# Mutations at the interface of a minibinder with (d)CMP kinase

The starting design was a helical minibinder of 64 residues, modelled against a bacterial (d)CMP kinase.

Target sequence: MKISISGLAASGKSSLAKELAKFFELEFYSAGKIFREIAEEKNLDLETLSKIADPAIDELVDKKTQEICLIKEKFVIEGRLAIYFCPNSYKIFLTASQEVRAQRLAFRENLNFSQALEMIIERDKNDLERYKKIYGIENYDEEMKKLADLVIDNSLITLEETFELAKKKILAVYKK

Starting binder sequence: GVEMFKALLREMAKNPEYQANLELLRRAMQNVADFMGSDIDDPEEIQAYQDALNEVYEEVLAQQ

The binder's first helix laid Met4, Phe5, Leu8 and Met12 along the target between Gln103 and Leu111. Its third helix ran from Arg27, paired with target Glu161, to Phe35, lodged among target Gly12, Arg104, Asn154, Thr158 and Leu159. Tyr49, on the binder's fourth helix, touched target Phe107. All structures and outcomes here were computed, and none was measured.

## 1. V32Y

Val32, on the binder's third helix, rested against target Gln103 and Phe107. V32Y was a predicted downgrade to binding, and the mutant could not be placed reliably. The tyrosine ring was probably too bulky for the space that valine had filled.

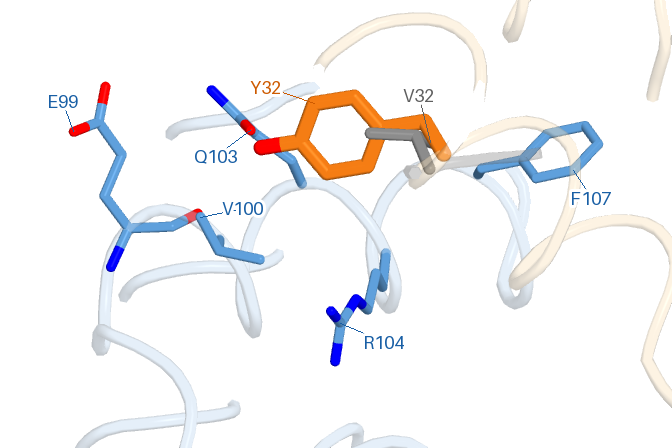
V32Y laid onto the earlier pose near target Gln103 and Phe107, with the old side chain gray, the new one orange and target residues blue. Throughout, dashed lines are the polar contacts of just the one model drawn; the text follows the consensus of the predictions, so the two can differ.

## 2. L24K/R27P

On the same helix, Leu24 grazed target Leu156, while Arg27 hydrogen-bonded to the Leu156 backbone and formed a salt bridge with Glu161. Predicted affinity stayed about level, and the starting design was kept. The binder, however, sat differently: Lys24 had no stable partner and Pro27 brushed target Asn126. The tie therefore said little about the original contacts.

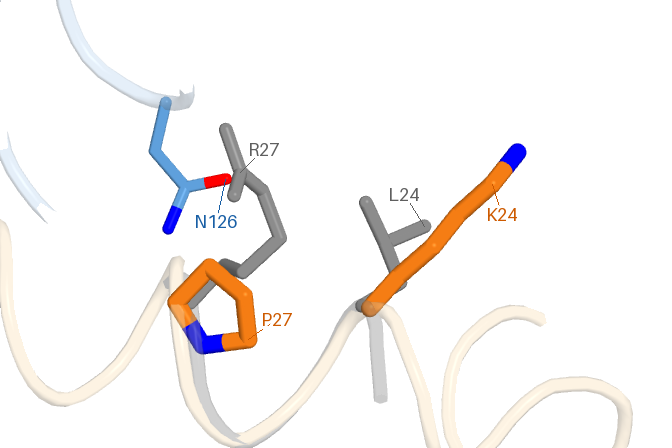
L24K/R27P near target Asn126, with the old binder laid onto the new pose.

## 3. M4L/M12H

In the first helix, Met4 lay against target Asn110 and Leu111, and Met12 against Gln103. The binder bearing M4L/M12H was expected to engage the target less tightly than the starting design, and its placement was uncertain. Flexible methionine may have fitted better than branched leucine or polar histidine, but neither mutation could be blamed individually.

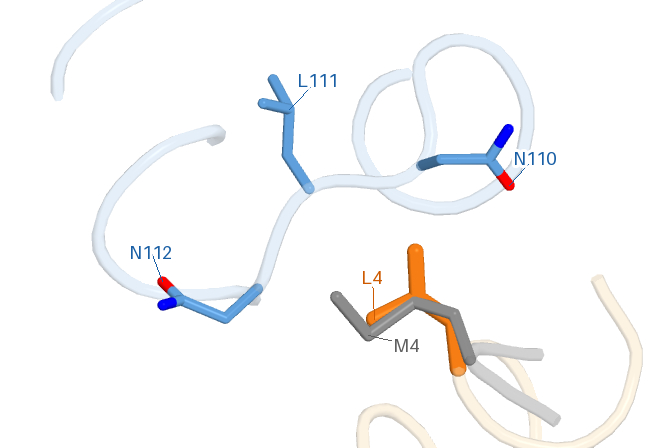
M4L beside target Asn110, Leu111 and Asn112.

## 4. A33L

Ala33, in the third helix, only just reached target Phe107. A33L was a large upgrade to predicted binding and became the best design so far. Leu33 settled against the aromatic ring, and binder Ile40 came into contact with it too. The longer aliphatic side chain probably buried hydrophobic surface that alanine had left exposed.

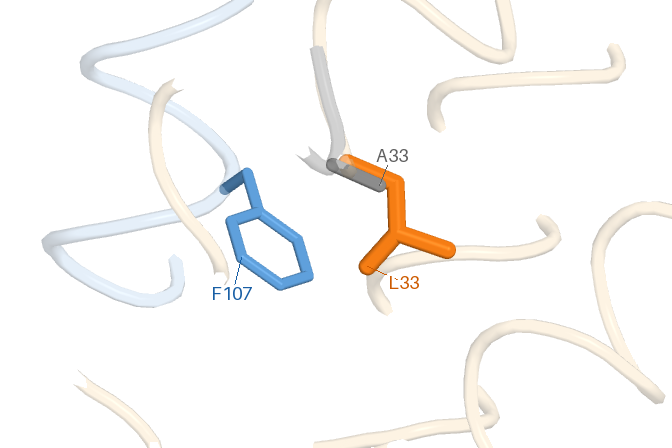
A33L beside target Phe107.

## 5. S38D

Ser38, in the loop after the third helix, now touched and hydrogen-bonded to target Ser15. With S38D, predicted affinity fell below that of the A33L design, which was kept. Asp38 still touched Ser15 and formed a salt bridge with target Lys18, but it lost the hydrogen bond and lay near the like-charged Glu19. In this arrangement, those costs may have outweighed the new ion pair.

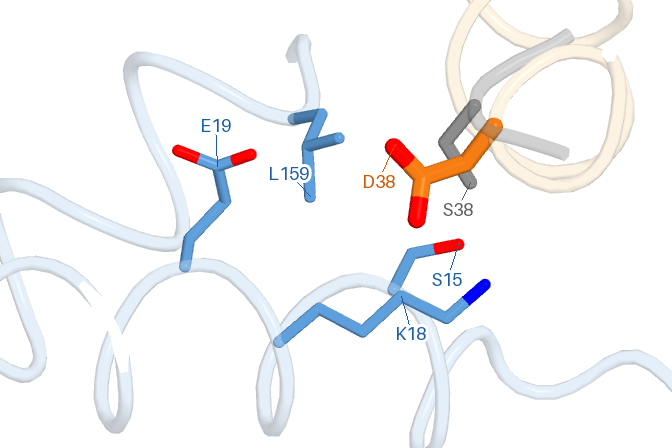
S38D among target Ser15, Lys18, Glu19 and Leu159.

## 6. G1S/Q19R

The binder's Gly1 made a backbone hydrogen bond to target Asn110, whereas Gln19, in the second helix, had no consistent partner. The mutant was modelled to bind about as tightly as the best design so far and was not adopted. Ser1 added a side-chain hydrogen bond to Asn110, and Arg19 remained free. A bond at an exposed terminus, competing with water, may be worth little.

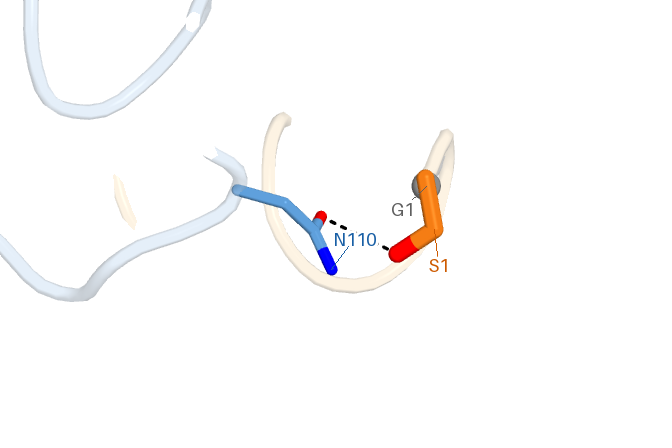
G1S beside target Asn110.

## 7. F5L/L24E

Binder Phe5 leaned on target Phe107, and Leu24 on target Leu156. F5L/L24E amounted to a severe predicted downgrade, with no dependable binding arrangement, and was discarded. Removing an aromatic partner for Phe107 and placing a charge beside Leu156 were both plausible causes, which this mutant could not separate.

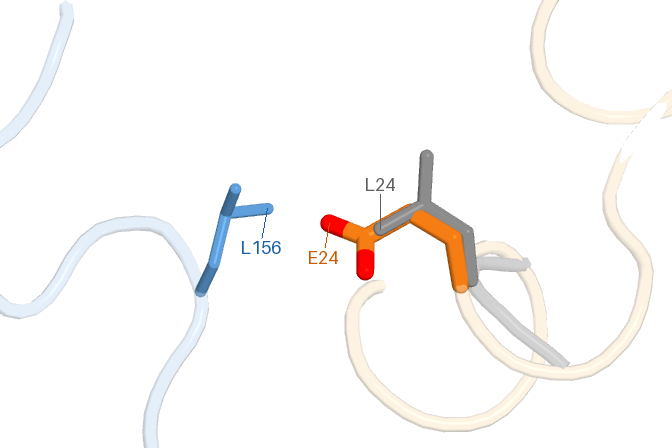
L24E laid onto the earlier pose near target Leu156.

## 8. R27K/N31G

Binder Arg27 engaged target Leu156 and Glu161, while Asn31 hydrogen-bonded to target Arg104 and the backbones of Asn154, Ser155 and Ile157. Affinity was predicted to be roughly retained, and the A33L design stayed in place. Lys27 kept the Glu161 salt bridge, but Gly31 made no lasting contact and Ile40 left Phe107. New contacts from binder Asp34 to target Leu159, and from Met36 to target Ala10, may have compensated.

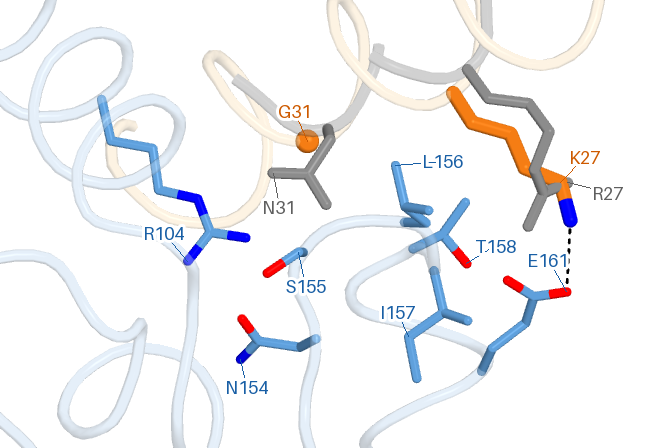
R27K/N31G near target Arg104, Asn154 to Thr158, and Glu161.

## 9. F35N

The ring of binder Phe35 sat among target Gly12, Arg104, Asn154, Thr158 and Leu159, and its backbone hydrogen-bonded to Ser15. The binder bearing F35N was predicted to hold the target far less tightly than the best design so far, and no convincing pose emerged. Small, polar asparagine presumably could not fill the pocket.

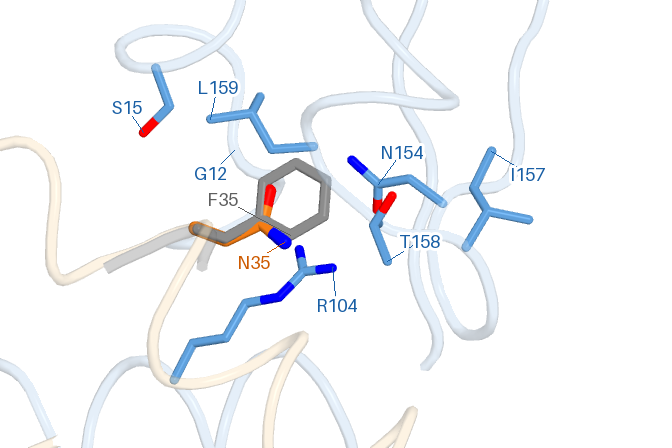
F35N among target Gly12, Ser15, Arg104, Asn154, Thr158 and Leu159.

## 10. F35K

This mutant put lysine in place of the same pocket-filling phenylalanine. F35K was a large predicted downgrade and was also discarded. The binder moved, bringing Lys35 against the target's own Phe35 and into a salt bridge with target Asp58. A positive charge was probably ill suited to the original pocket beside Arg104, and both substitutions pointed to a need for hydrophobic bulk.

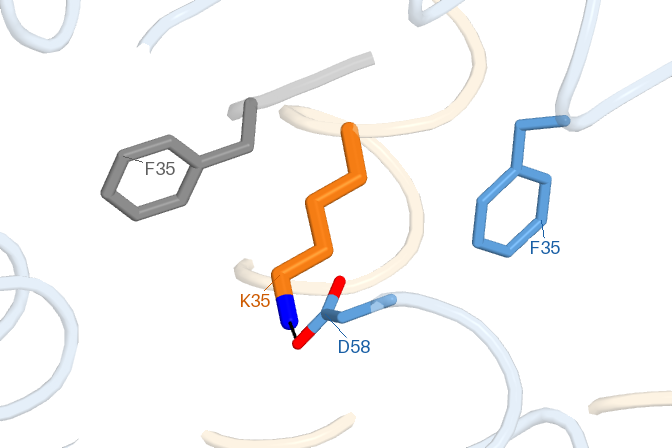
F35K near target Phe35 and Asp58, with the old binder laid onto the new pose.

## 11. S38E/Y49W

Binder Ser38 hydrogen-bonded to target Ser15, and Tyr49 touched target Phe107. Computed affinity diminished relative to the best design so far. Glu38 left Ser15, made a backbone hydrogen bond to Lys18 and approached the like-charged target Glu78. Trp49 kept its Phe107 contact, but Ile40 did not. Repulsion or the larger ring could have contributed.

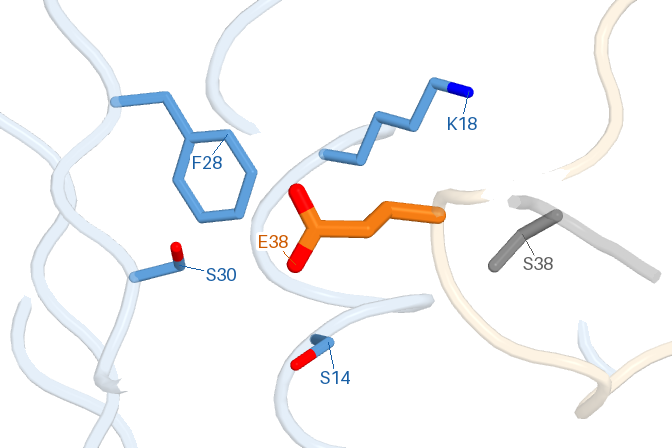
S38E near target Ser14, Lys18, Phe28 and Ser30, with the old binder laid onto the new pose.

## 12. M4R

Binder Met4 lay across target Asn110 and Leu111. The binder bearing M4R was expected to engage less tightly than the A33L design. Arg4 touched Asn110 and hydrogen-bonded to its backbone but lost Leu111, while both Leu33 and Ile40 came away from Phe107. The polar gain apparently did not repay the lost hydrophobic contacts.

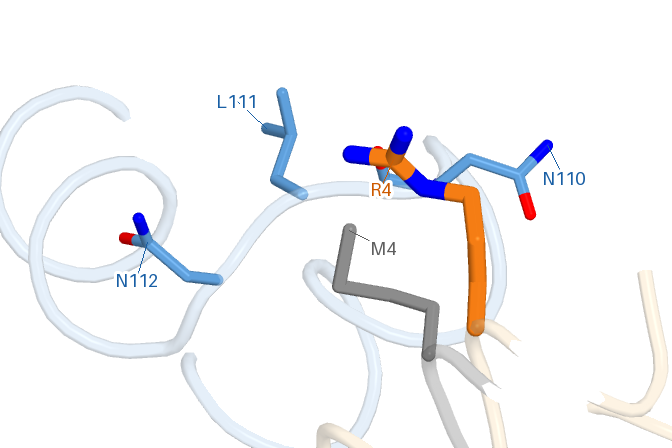
M4R beside target Asn110, Leu111 and Asn112.

## 13. Y49E

Tyr49 reached target Phe107 from the binder's fourth helix. Y49E was neutral for predicted binding and was not carried forward. Glu49 still touched Phe107, perhaps through its methylene groups, suggesting that this position did not require an aromatic ring.

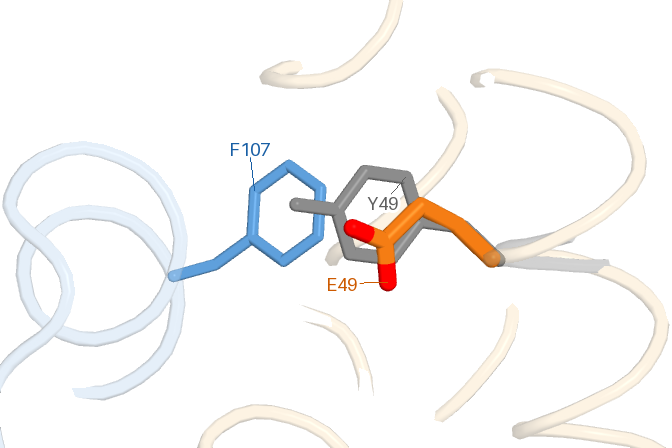
Y49E beside target Phe107.

## 14. F5M

Binder Phe5 met target Phe107 from the first helix. With F5M, predicted affinity dropped far below that of the best design so far. Met5 maintained contact with Phe107, but Ile40 lost it. As with the earlier mutant containing Leu5, hydrophobicity alone seemed insufficient, and the rigid ring may have organised the cluster around Phe107.

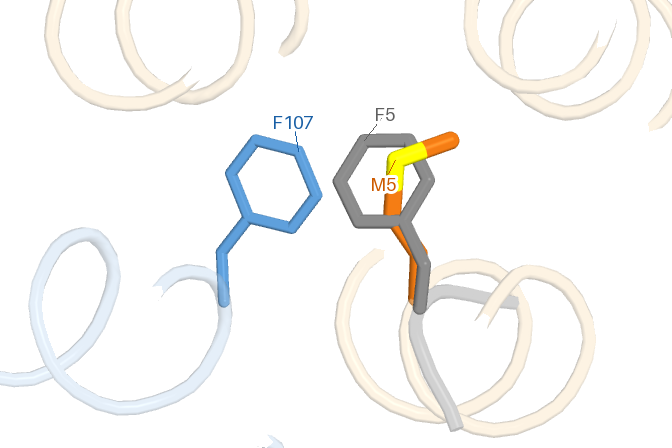
F5M beside target Phe107.

## 15. M36Q/G37F

At the end of the third helix, Met36 lay against target Arg104, Phe107 and Arg108, and Gly37 skimmed Phe107. This mutant was modelled to bind less tightly than the A33L design. Gln36 retained only Phe107, and Phe37 found no steady partner. The mutations apparently gave up contact without replacing it, although their individual costs were unresolved.

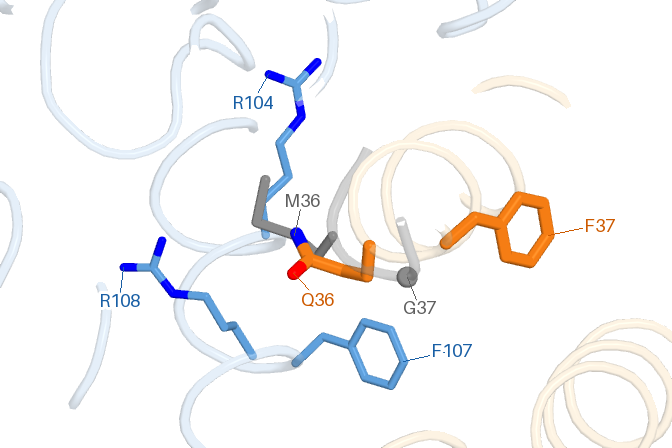
M36Q/G37F near target Arg104, Phe107 and Arg108.

## 16. I40L

Ile40, in the binder's loop, had rested on target Phe107 since the introduction of Leu33. I40L was a predicted downgrade, leaving A33L as the only adopted mutation. Leu40 made only glancing contact with the ring, so the position of the side-chain branch probably mattered in this arrangement.

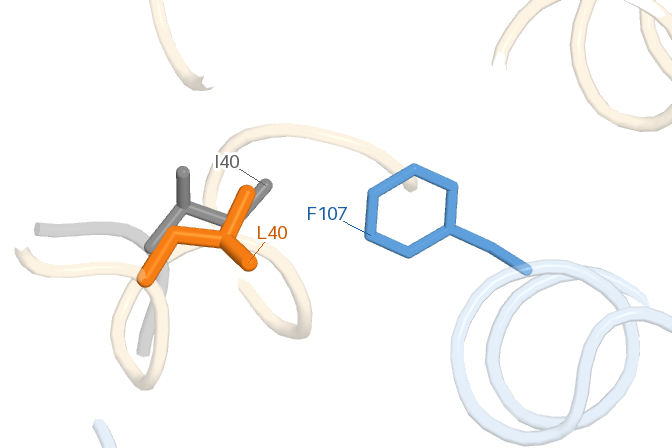
I40L beside target Phe107.

## 17. M36G/S38D

Binder Met36 contacted target Arg104, Phe107 and Arg108, and Ser38 hydrogen-bonded to Ser15. Predicted affinity improved greatly, and this mutant became the best design so far. Gly36 scarcely touched the methionine's former partners. Asp38 hydrogen-bonded to the side chain and backbone of Ser15 and formed salt bridges with both Lys18 and Arg108. Binder Asp34 gained contact and a hydrogen bond with target Leu159, while Phe35 exchanged its hydrogen bond to Ser15 for packing.

Because S38D without M36G had lowered predicted affinity, the aspartate's value depended on its surroundings. Removing the methionine probably gave it access to Arg108, although M36G was never tested alone.

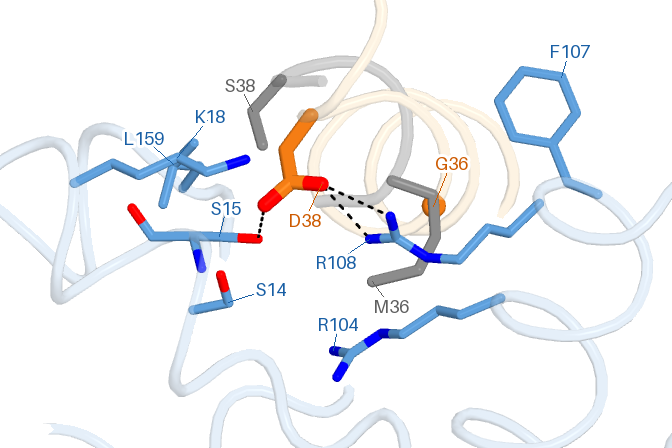
M36G/S38D among target Ser15, Lys18, Arg104, Phe107 and Arg108.

## 18. L24I/V32T

Binder Leu24 touched target Leu156, and Val32 touched target Gln103 and Phe107. The mutant was predicted to bind about as tightly as the best design so far and was not adopted. Ile24 drew back from Leu156, Thr32 preserved valine's contacts, and binder Leu8 reached Gln103. Threonine, unlike tyrosine, resembles valine in shape, so size seemed to matter more than polarity at position 32.

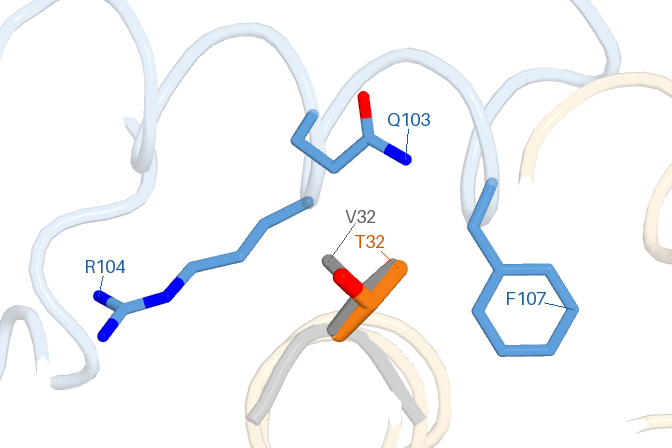
V32T beside target Gln103, Arg104 and Phe107.

## What the target favored

The best design overall was A33L/M36G/S38D, with a confidently modelled interface and far better predicted binding than the starting design.

Final binder sequence: GVEMFKALLREMAKNPEYQANLELLRRAMQNVLDFGGDDIDDPEEIQAYQDALNEVYEEVLAQQ

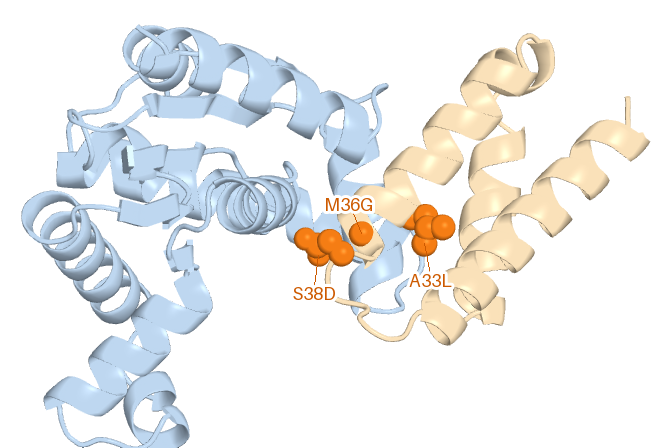
The final complex, with the target pale blue, the binder pale orange and the side chains that differ from the start as orange spheres.

The predictions favored hydrophobic cover for target Phe107, supplied by an aromatic residue at binder position 5, leucine at 33 and a compact side chain at 32. They also favored phenylalanine at 35 for the pocket beside target Arg104 and Leu159, and methionine at 4 against Leu111. Aspartate at binder position 38, accompanied by glycine at 36, suited target Ser15, Lys18 and Arg108, the last of which also paired with binder Asp39. Binder positions 1, 19, 27, 31 and 49 appeared more tolerant.

The predictions disfavored polar or charged residues at binder position 35, loss of the ring at 5, a large ring at 32, arginine at 4, leucine at 40, and an acidic residue at 38 while methionine still occupied 36.